# Editing a minibinder against a ribonuclease P protein

The surface this binder covers is a patch of strands and neighboring helices, where hydrophobic side chains lie between arginine-rich loops. It belongs to the protein component of ribonuclease P from a Lentisphaerota bacterium. The binder has 65 residues and meets the patch with its first helix, the following loop, its third helix and its tail.

Target sequence: MTGTGAHVPDPQACATTASSPPVRCCLPRSVRLTSRQYREVFDAGRSVAGRYMVIWSKPAEGTAHRVGVVTSKRSLHTAVERNRARRLMREAFRLNHHTLRDGVDLILIARSRIVDAGGRAVADDFLAICRRVGLCRKEPGPC

Starting binder: GDEELIKDIEKLIELLLDGKPDKNFKRRYKKAYKEIAKKYGLSPEEVAKAKKKVLYEILKDDMDD

Modelled complex:
Amino acid sequence: MTGTGAHVPDPQACATTASSPPVRCCLPRSVRLTSRQYREVFDAGRSVAGRYMVIWSKPAEGTAHRVGVVTSKRSLHTAVERNRARRLMREAFRLNHHTLRDGVDLILIARSRIVDAGGRAVADDFLAICRRVGLCRKEPGPC
Amino acid sequence: GDEELIKDIEKLIELLLDGKPDKNFKRRYKKAYKEIAKKYGLSPEEVAKAKKKVLYEILKDDMDD
């Protein structure tokens, strides 16, 4: 008869040696597109324009979701704008890729109006595009 | 020549990336697309292929690794 939640994430499930090597494998390769995959997505994929970005998408084998984010110096003239656009698009993907169905390769290309957007607006745009192309799962998980 | 086509495709891409996302945007984009096809005697698929190549060239230096 315990009334408390046994809620806490198990630290041992996450315990790796804290050798603090600066190069621990913190960046899963399955998230980034390679140069060849960029070309394949442009060649064989479909594109849909939203309010703040254009998304090119192509099905991929397996379950991985991979993304490339791209900005254009013609549309976003300063490095600050381009870096912010990349952050916004990466965050939109990071927070929402669990809602996507099968393996998919995505290229997210900033539109110039992204400079006027906040992170929530960019994430909503990402999801709206993905729903429109049929990439979202029917039951987006209980998370 | 090819240089003129490339410049017209670059303007199409500028419309795609910089155009206001209003309700007339799709119509303006479609019209510009069709005008390129007509001007150069290309099918829509040939215009799309040219667009993909020009877009890649514009963006390749800004891609993540």
């Amino acid at each position: 008869m315990t009334g408390t939640g046994a809620h806490v994430p198990d630290p041992q499930a996450c315990a790796t040696t804290a050798s603090s090597p600066p190069v621990r494998c913190c960046l899963p390769r399955s998230v980034r597109l390679t140069s060849r995959q960029y070309r394949e997505v442009f060649d064989a994929g479909r594109s849909v324009a939203g309010r703040y970005m254009v998304i090119w998408s192509k099905p991929a084998e397996g379950t991985a979701h991979r993304v490339g984010v791209v900005t254009s110096k013609r549309s976003l003239h300063t490095a600050v704008e381009r870096n912010r656009a990349r952050r916004l698009m990466r965050e939109a993907f990071r927070l929402n890729h669990h809602t996507l169905r099968d393996g998919v390769d995505l290229i997210l290309i900033a539109r110039s109006r992204i400079v006027d957007a906040g992170g929530r607006a960019v994430a909503d745009d990402f999801l709206a595009i993905c729903r429109r192309v049929g990439l979202c799962r029917k039951e987006p998980g209980p998370c | 020549g090819d240089e003129e086509l490339i410049k017209d495709i670059e303007k199409l891409i500028e419309l795609l990336l910089d155009g206001k996302p209003d309700k007339n945007f799709k119509r303006r984009y479609k019209k510009a697309y069709k005008e390129i096809a007509k001007k150069y005697g290309l099918s829509p698929e040939e215009v799309a292929k040219a667009k993909k190549k020009v877009l890649y060239e514009i963006l390749k230096d800004d891609m993540d690794d």

All structures here are computer models, and every outcome is a prediction drawn from them, not a measurement. Each variant is compared with the baseline, the best design so far.

## 1. What does Leu17Lys + Lys52Glu do to the first and third helices?

The pair is predicted to destabilize the complex severely. In the baseline, binder Leu17 rests against target Ile109 and shares a backbone hydrogen bond with Ser112. Binder Lys52 lies on target Trp56 and hydrogen-bonds to the Asp43 backbone. The variant cannot be placed reliably, but a charge beside Ile109 or an acid near Asp43 could be costly.

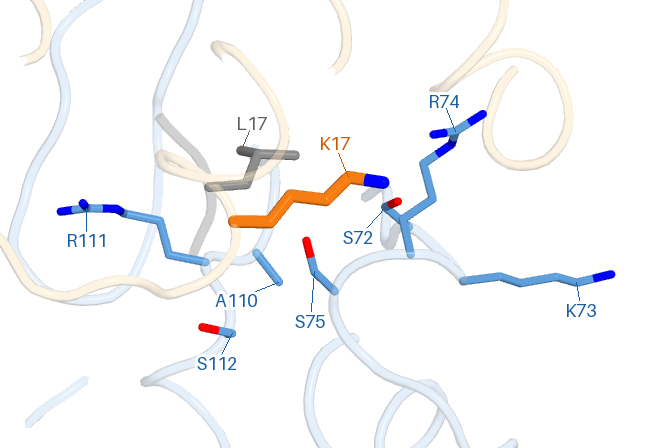
Leu17Lys overlaid on the earlier pose near target Ser75, Arg111 and Ser112, with the old side chain gray, the new one orange and target residues blue. These views use one predicted model apiece and draw its polar contacts as dashes; the text follows the consensus of the predictions, so the two can differ.

## 2. How does Asp62Arg + Met63Glu fare at the end of the third helix?

This variant scores below the baseline. Binder Asp62 touches target Thr71, while Met63 nestles among target Tyr38, Phe42 and Val70. No dependable pose emerges. Glutamate probably suits that oily pocket poorly, though the arginine may share the blame.

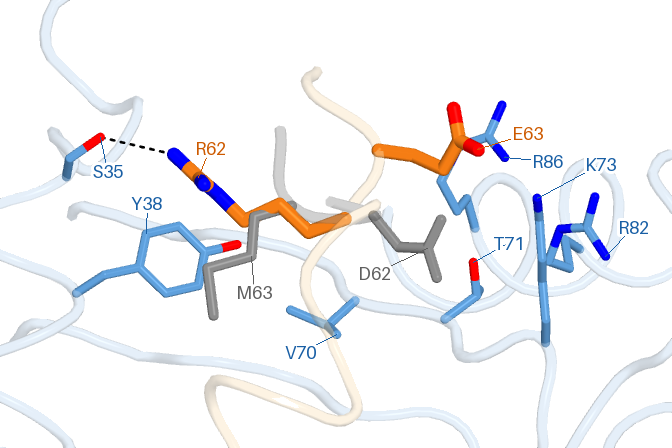
Asp62Arg + Met63Glu with target Tyr38, Val70, Thr71 and Arg86.

## 3. What about Asp62Ser alone?

The edit is predicted to be neutral. Where aspartate leaned on target Thr71, serine hydrogen-bonds to its backbone, while binder Asp64 loses its links to target Tyr38 and Arg90. A small polar residue seems acceptable here, even uncharged.

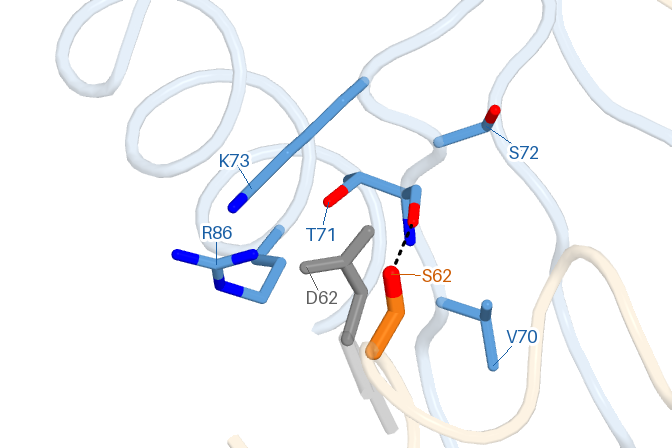
Asp62Ser beside target Val70, Thr71 and Arg86.

## 4. Does Asp65Asn matter at the tip of the tail?

It scores level with the baseline. The aspartate's salt bridge to target Arg32 gives way to a glancing touch, and binder Met63 slips off target Val70. The bridge may be worth little, as is common for exposed charges on flexible ends.

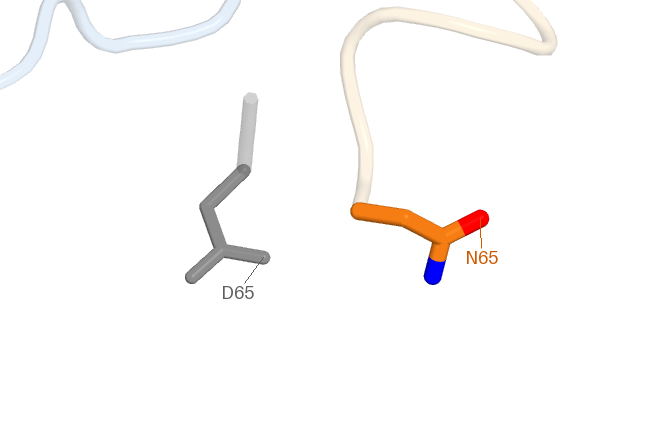
Asp65Asn, with the old binder overlaid on the new pose and no target residue near enough to draw.

## 5. What follows from Leu55Val + Asp64Glu in the third helix and tail?

Affinity is expected to stay about the same. The shorter Val55 keeps target Phe42 but no longer reaches Trp56. Glu64 finds no lasting partner, whereas Asp64 engaged target Tyr38 and Arg90, and binder Met63 again leaves Val70. The contacts do not explain why these losses cost so little.

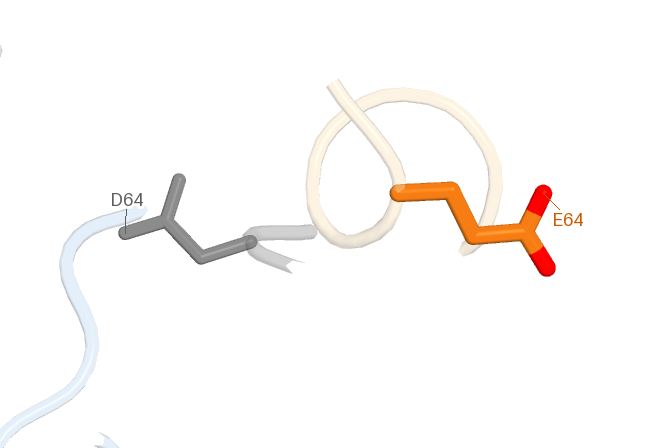
Asp64Glu, with the old binder overlaid on the new pose and no target residue within drawing range.

## 6. How do the hydrophobic edits Leu17Val + Lys52Leu compare?

Together they are expected to reduce affinity. The pose becomes uncertain, so nothing can be said of the new contacts. Valine may fall short of target Ile109, or leucine may fit poorly where lysine met target Asp43 and Trp56. The pairing leaves both possibilities open.

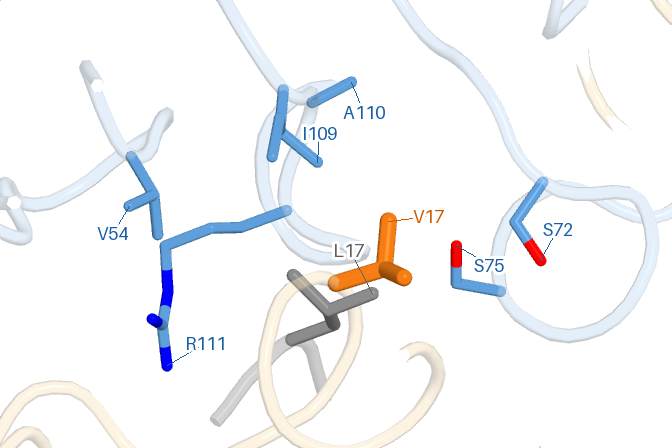
Leu17Val among target Val54, Ile109 and Arg111.

## 7. What does Pro21His bring to the loop after the first helix?

This edit is predicted to stabilize the complex, and it joins the baseline. Proline lay against target Arg51 and Arg113. Histidine contacts Gly50, Arg51 and Arg111 and hydrogen-bonds to Arg111, which proline's side chain cannot do. That combination of packing and polarity plausibly explains the gain. Elsewhere, binder Asp62 gains a salt bridge to target Arg86, while Asp64 loses its bonds to Tyr38 and Arg90.

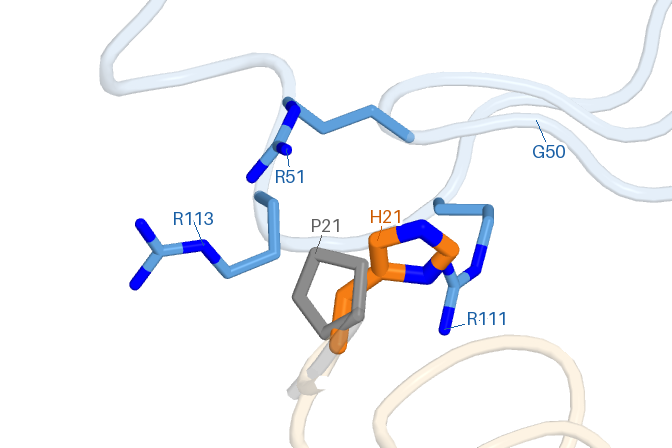
Pro21His with target Gly50, Arg51, Arg111 and Arg113.

## 8. What happens with Lys52Val in the third helix?

The variant scores above the baseline and replaces it. Lysine touched target Phe42, Asp43 and Trp56 and hydrogen-bonded to the Asp43 backbone. Valine keeps only the two aromatic partners. A compact nonpolar group may cover these rings at less cost than a long, charged chain. The result also casts some suspicion on Leu17Val in variant 6, although leucine at 52 need not behave like valine.

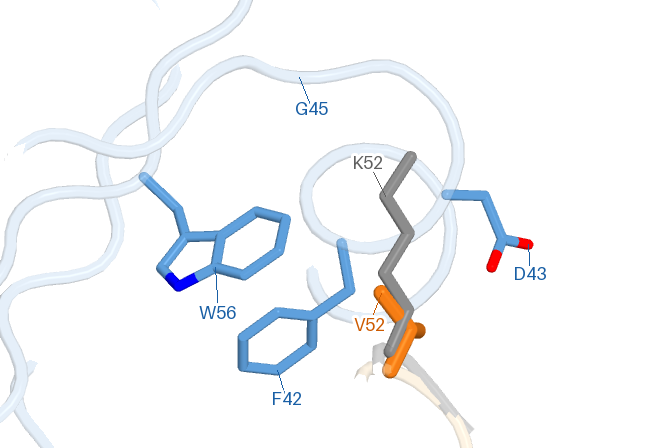
Lys52Val near target Phe42, Asp43 and Trp56.

## 9. How does the tail respond to Asp64Asn + Asp65Gln?

The pair is expected to enhance affinity, so both edits are carried forward. Binder Asp64, whose salt bridge to target Arg90 comes and goes between models, becomes an asparagine that only grazes Ser35. Asp65 made just faint contacts in this baseline, but Gln65 rests on target Arg86 and forms backbone hydrogen bonds with Arg32 and Arg90. The tail seems better seated, though neither edit can be credited alone.

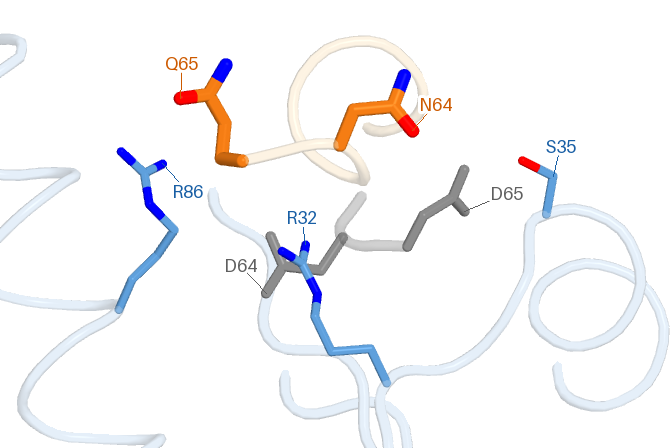
Asp64Asn + Asp65Gln near target Arg32, Ser35 and Arg86, with the old binder overlaid on the new pose.

## 10. What does Asp62Tyr do in the third helix?

It is predicted to be strongly deleterious. By now, binder Asp62 touches target Val70, hydrogen-bonds to both the side chain and backbone of Thr71, and pairs with Arg86. Tyrosine trades this for packing along Thr71, Ser72 and Lys73, and new hydrogen bonds from binder Met63 and Gln65 do not compensate. Since serine was tolerated earlier, bulk and lost hydrogen bonding may matter more than lost charge.

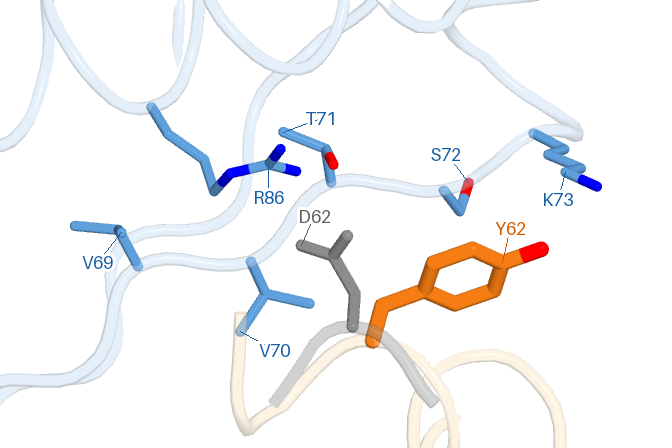
Asp62Tyr alongside target Thr71, Ser72, Lys73 and Arg86.

## 11. And Glu14Asp + Asp62Tyr, which adds a first-helix edit?

This combination scores below the baseline, though less dramatically than the tyrosine alone. Tyr62 again gives up the polar bonds to target Thr71 and Arg86. Glu14 had no consistent partner, while Asp14 takes over a salt bridge with target Arg74 from binder Glu10. The shorter acid may soften the penalty, but other contacts shift too.

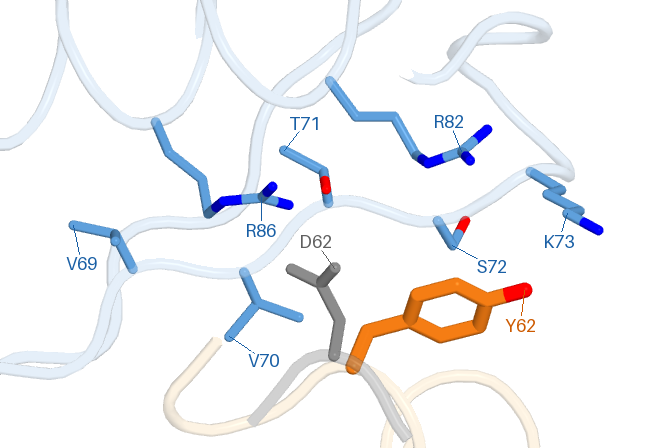
Asp62Tyr, in the paired variant, near target Thr71, Lys73 and Arg86.

## 12. What comes of Gly19Ala + Val52Arg in the loop and third helix?

A large reduction in affinity is expected. Binder Gly19 made a backbone hydrogen bond to target Arg111. Alanine packs there but bonds to Ser112 and Arg113 instead, and binder His21 loses its Arg111 hydrogen bond and Arg51 contact. Arg52 retains valine's partner, target Phe42, adding a bond to its backbone and contact with Asp43. Either the disturbed loop or the return of a long, charged chain at 52 could be responsible.

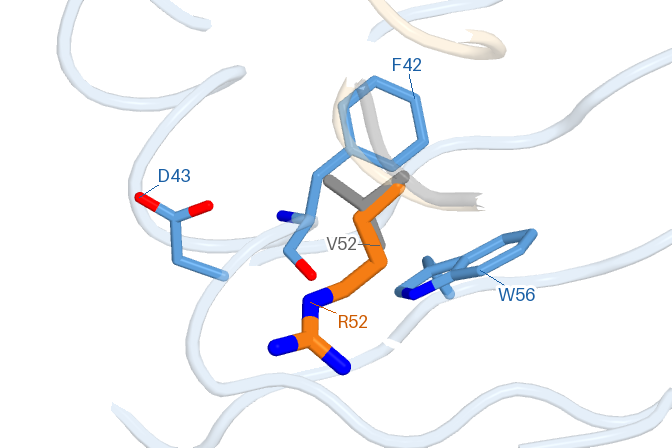
Val52Arg against target Phe42, Asp43 and Trp56.

## 13. How does Leu16Val + Ile58Glu play out in the first and third helices?

The variant scores far below the baseline. Val16 keeps the backbone bond to target Arg111 but loses leucine's contact with Val54. Ile58 lay along target Arg74, and Glu58 adds a salt bridge to it and a hydrogen bond to Ser72. These polar gains may not repay the lost hydrophobic packing, though the two edits cannot be separated.

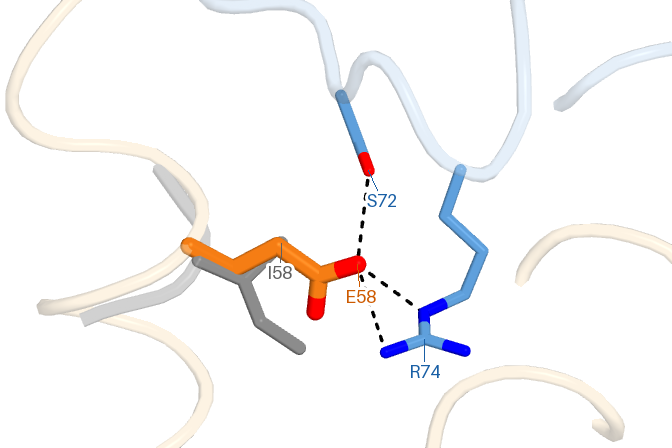
Ile58Glu with target Ser72 and Arg74.

## 14. What is the effect of Asp18Tyr at the end of the first helix?

The edit is predicted to destabilize the complex substantially. Aspartate touches and hydrogen-bonds to target Ser75. Tyrosine lies against Arg74 and Ser75 without that bond. As at position 62, a large ring seems a poor substitute for a short polar group beside this positively charged loop.

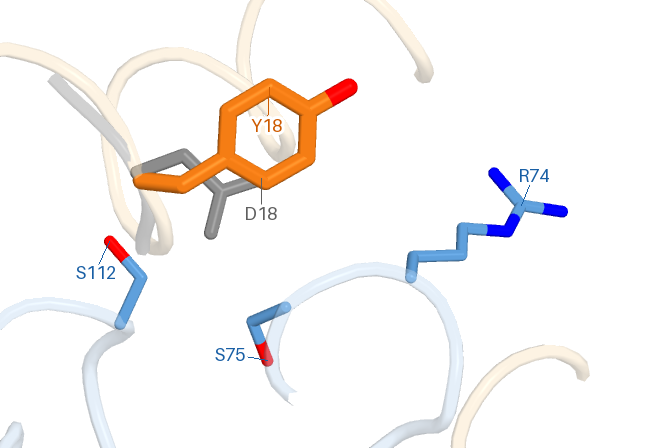
Asp18Tyr beside target Arg74, Ser75 and Ser112.

## 15. Does Tyr56Phe make a difference in the third helix?

Its predicted effect is neutral, and the baseline keeps tyrosine. Both rings pack against target Phe42, and phenylalanine also touches Arg39. The hydroxyl therefore appears dispensable.

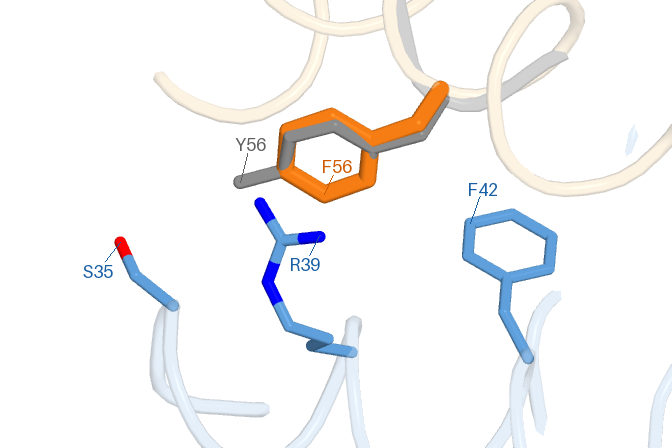
Tyr56Phe near target Ser35, Arg39 and Phe42.

## 16. What about Phe25Tyr in the second helix?

This variant is predicted to be highly deleterious. Either ring only brushes target Ala49 and Arg111, so direct contacts do not explain the drop. However, three binder contacts with the target disappear: Asp18 with Ser75, Gly19 with Arg111, and His21 with Arg51. The added hydroxyl may displace the neighboring binder loop.

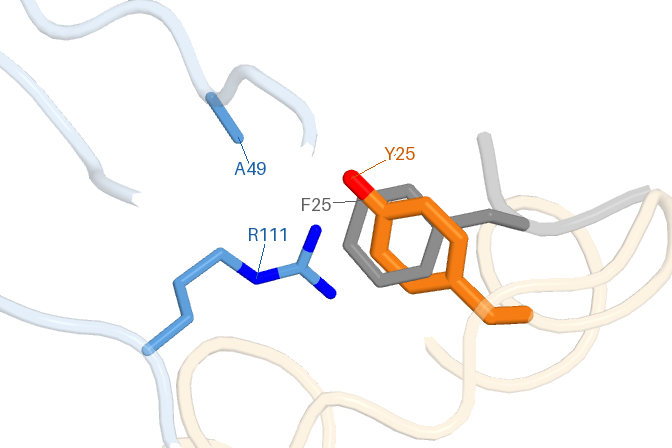
Phe25Tyr with target Ala49 and Arg111.

## What does this target want from a binder?

The best design is variant 9, carrying Pro21His + Lys52Val + Asp64Asn + Asp65Gln. It scores far above the starting binder, and its interface is modeled with confidence.

Final binder: GDEELIKDIEKLIELLLDGKHDKNFKRRYKKAYKEIAKKYGLSPEEVAKAKVKVLYEILKDDMNQ

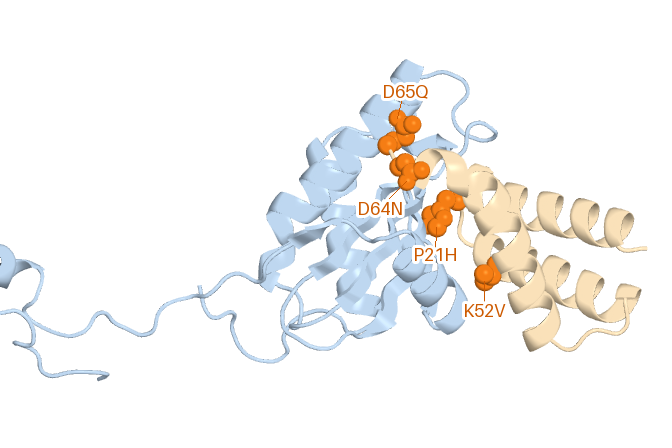
The whole final complex, with the target pale blue, the binder pale orange and side chains that differ from the start as orange spheres.

The predictions favor a hydrophobic center. Binder Leu16 and Leu17 cover target Val54 and Ile109, while Val52, Leu55, Tyr56, Leu59 and Met63 cover Phe42, Trp56, Val70 and their neighbors. Ile58 lies along target Arg74. Valine is preferred to lysine at 52, and phenylalanine serves as well as tyrosine at 56.

Around that center, the models prefer well-placed hydrogen bonds: binder Asp18 to target Ser75, Gly19 and His21 to Arg111, and a small polar residue at 62 to Thr71. The tail does best with Asn64 and Gln65 together, despite the arginines around it.

The predictions argue against tyrosine at binder positions 18, 25 and 62. More tentatively, because the evidence comes from paired edits, they discourage shortening Leu16 or Leu17, enlarging Gly19, and putting charges at 17, 52, 58 or 63.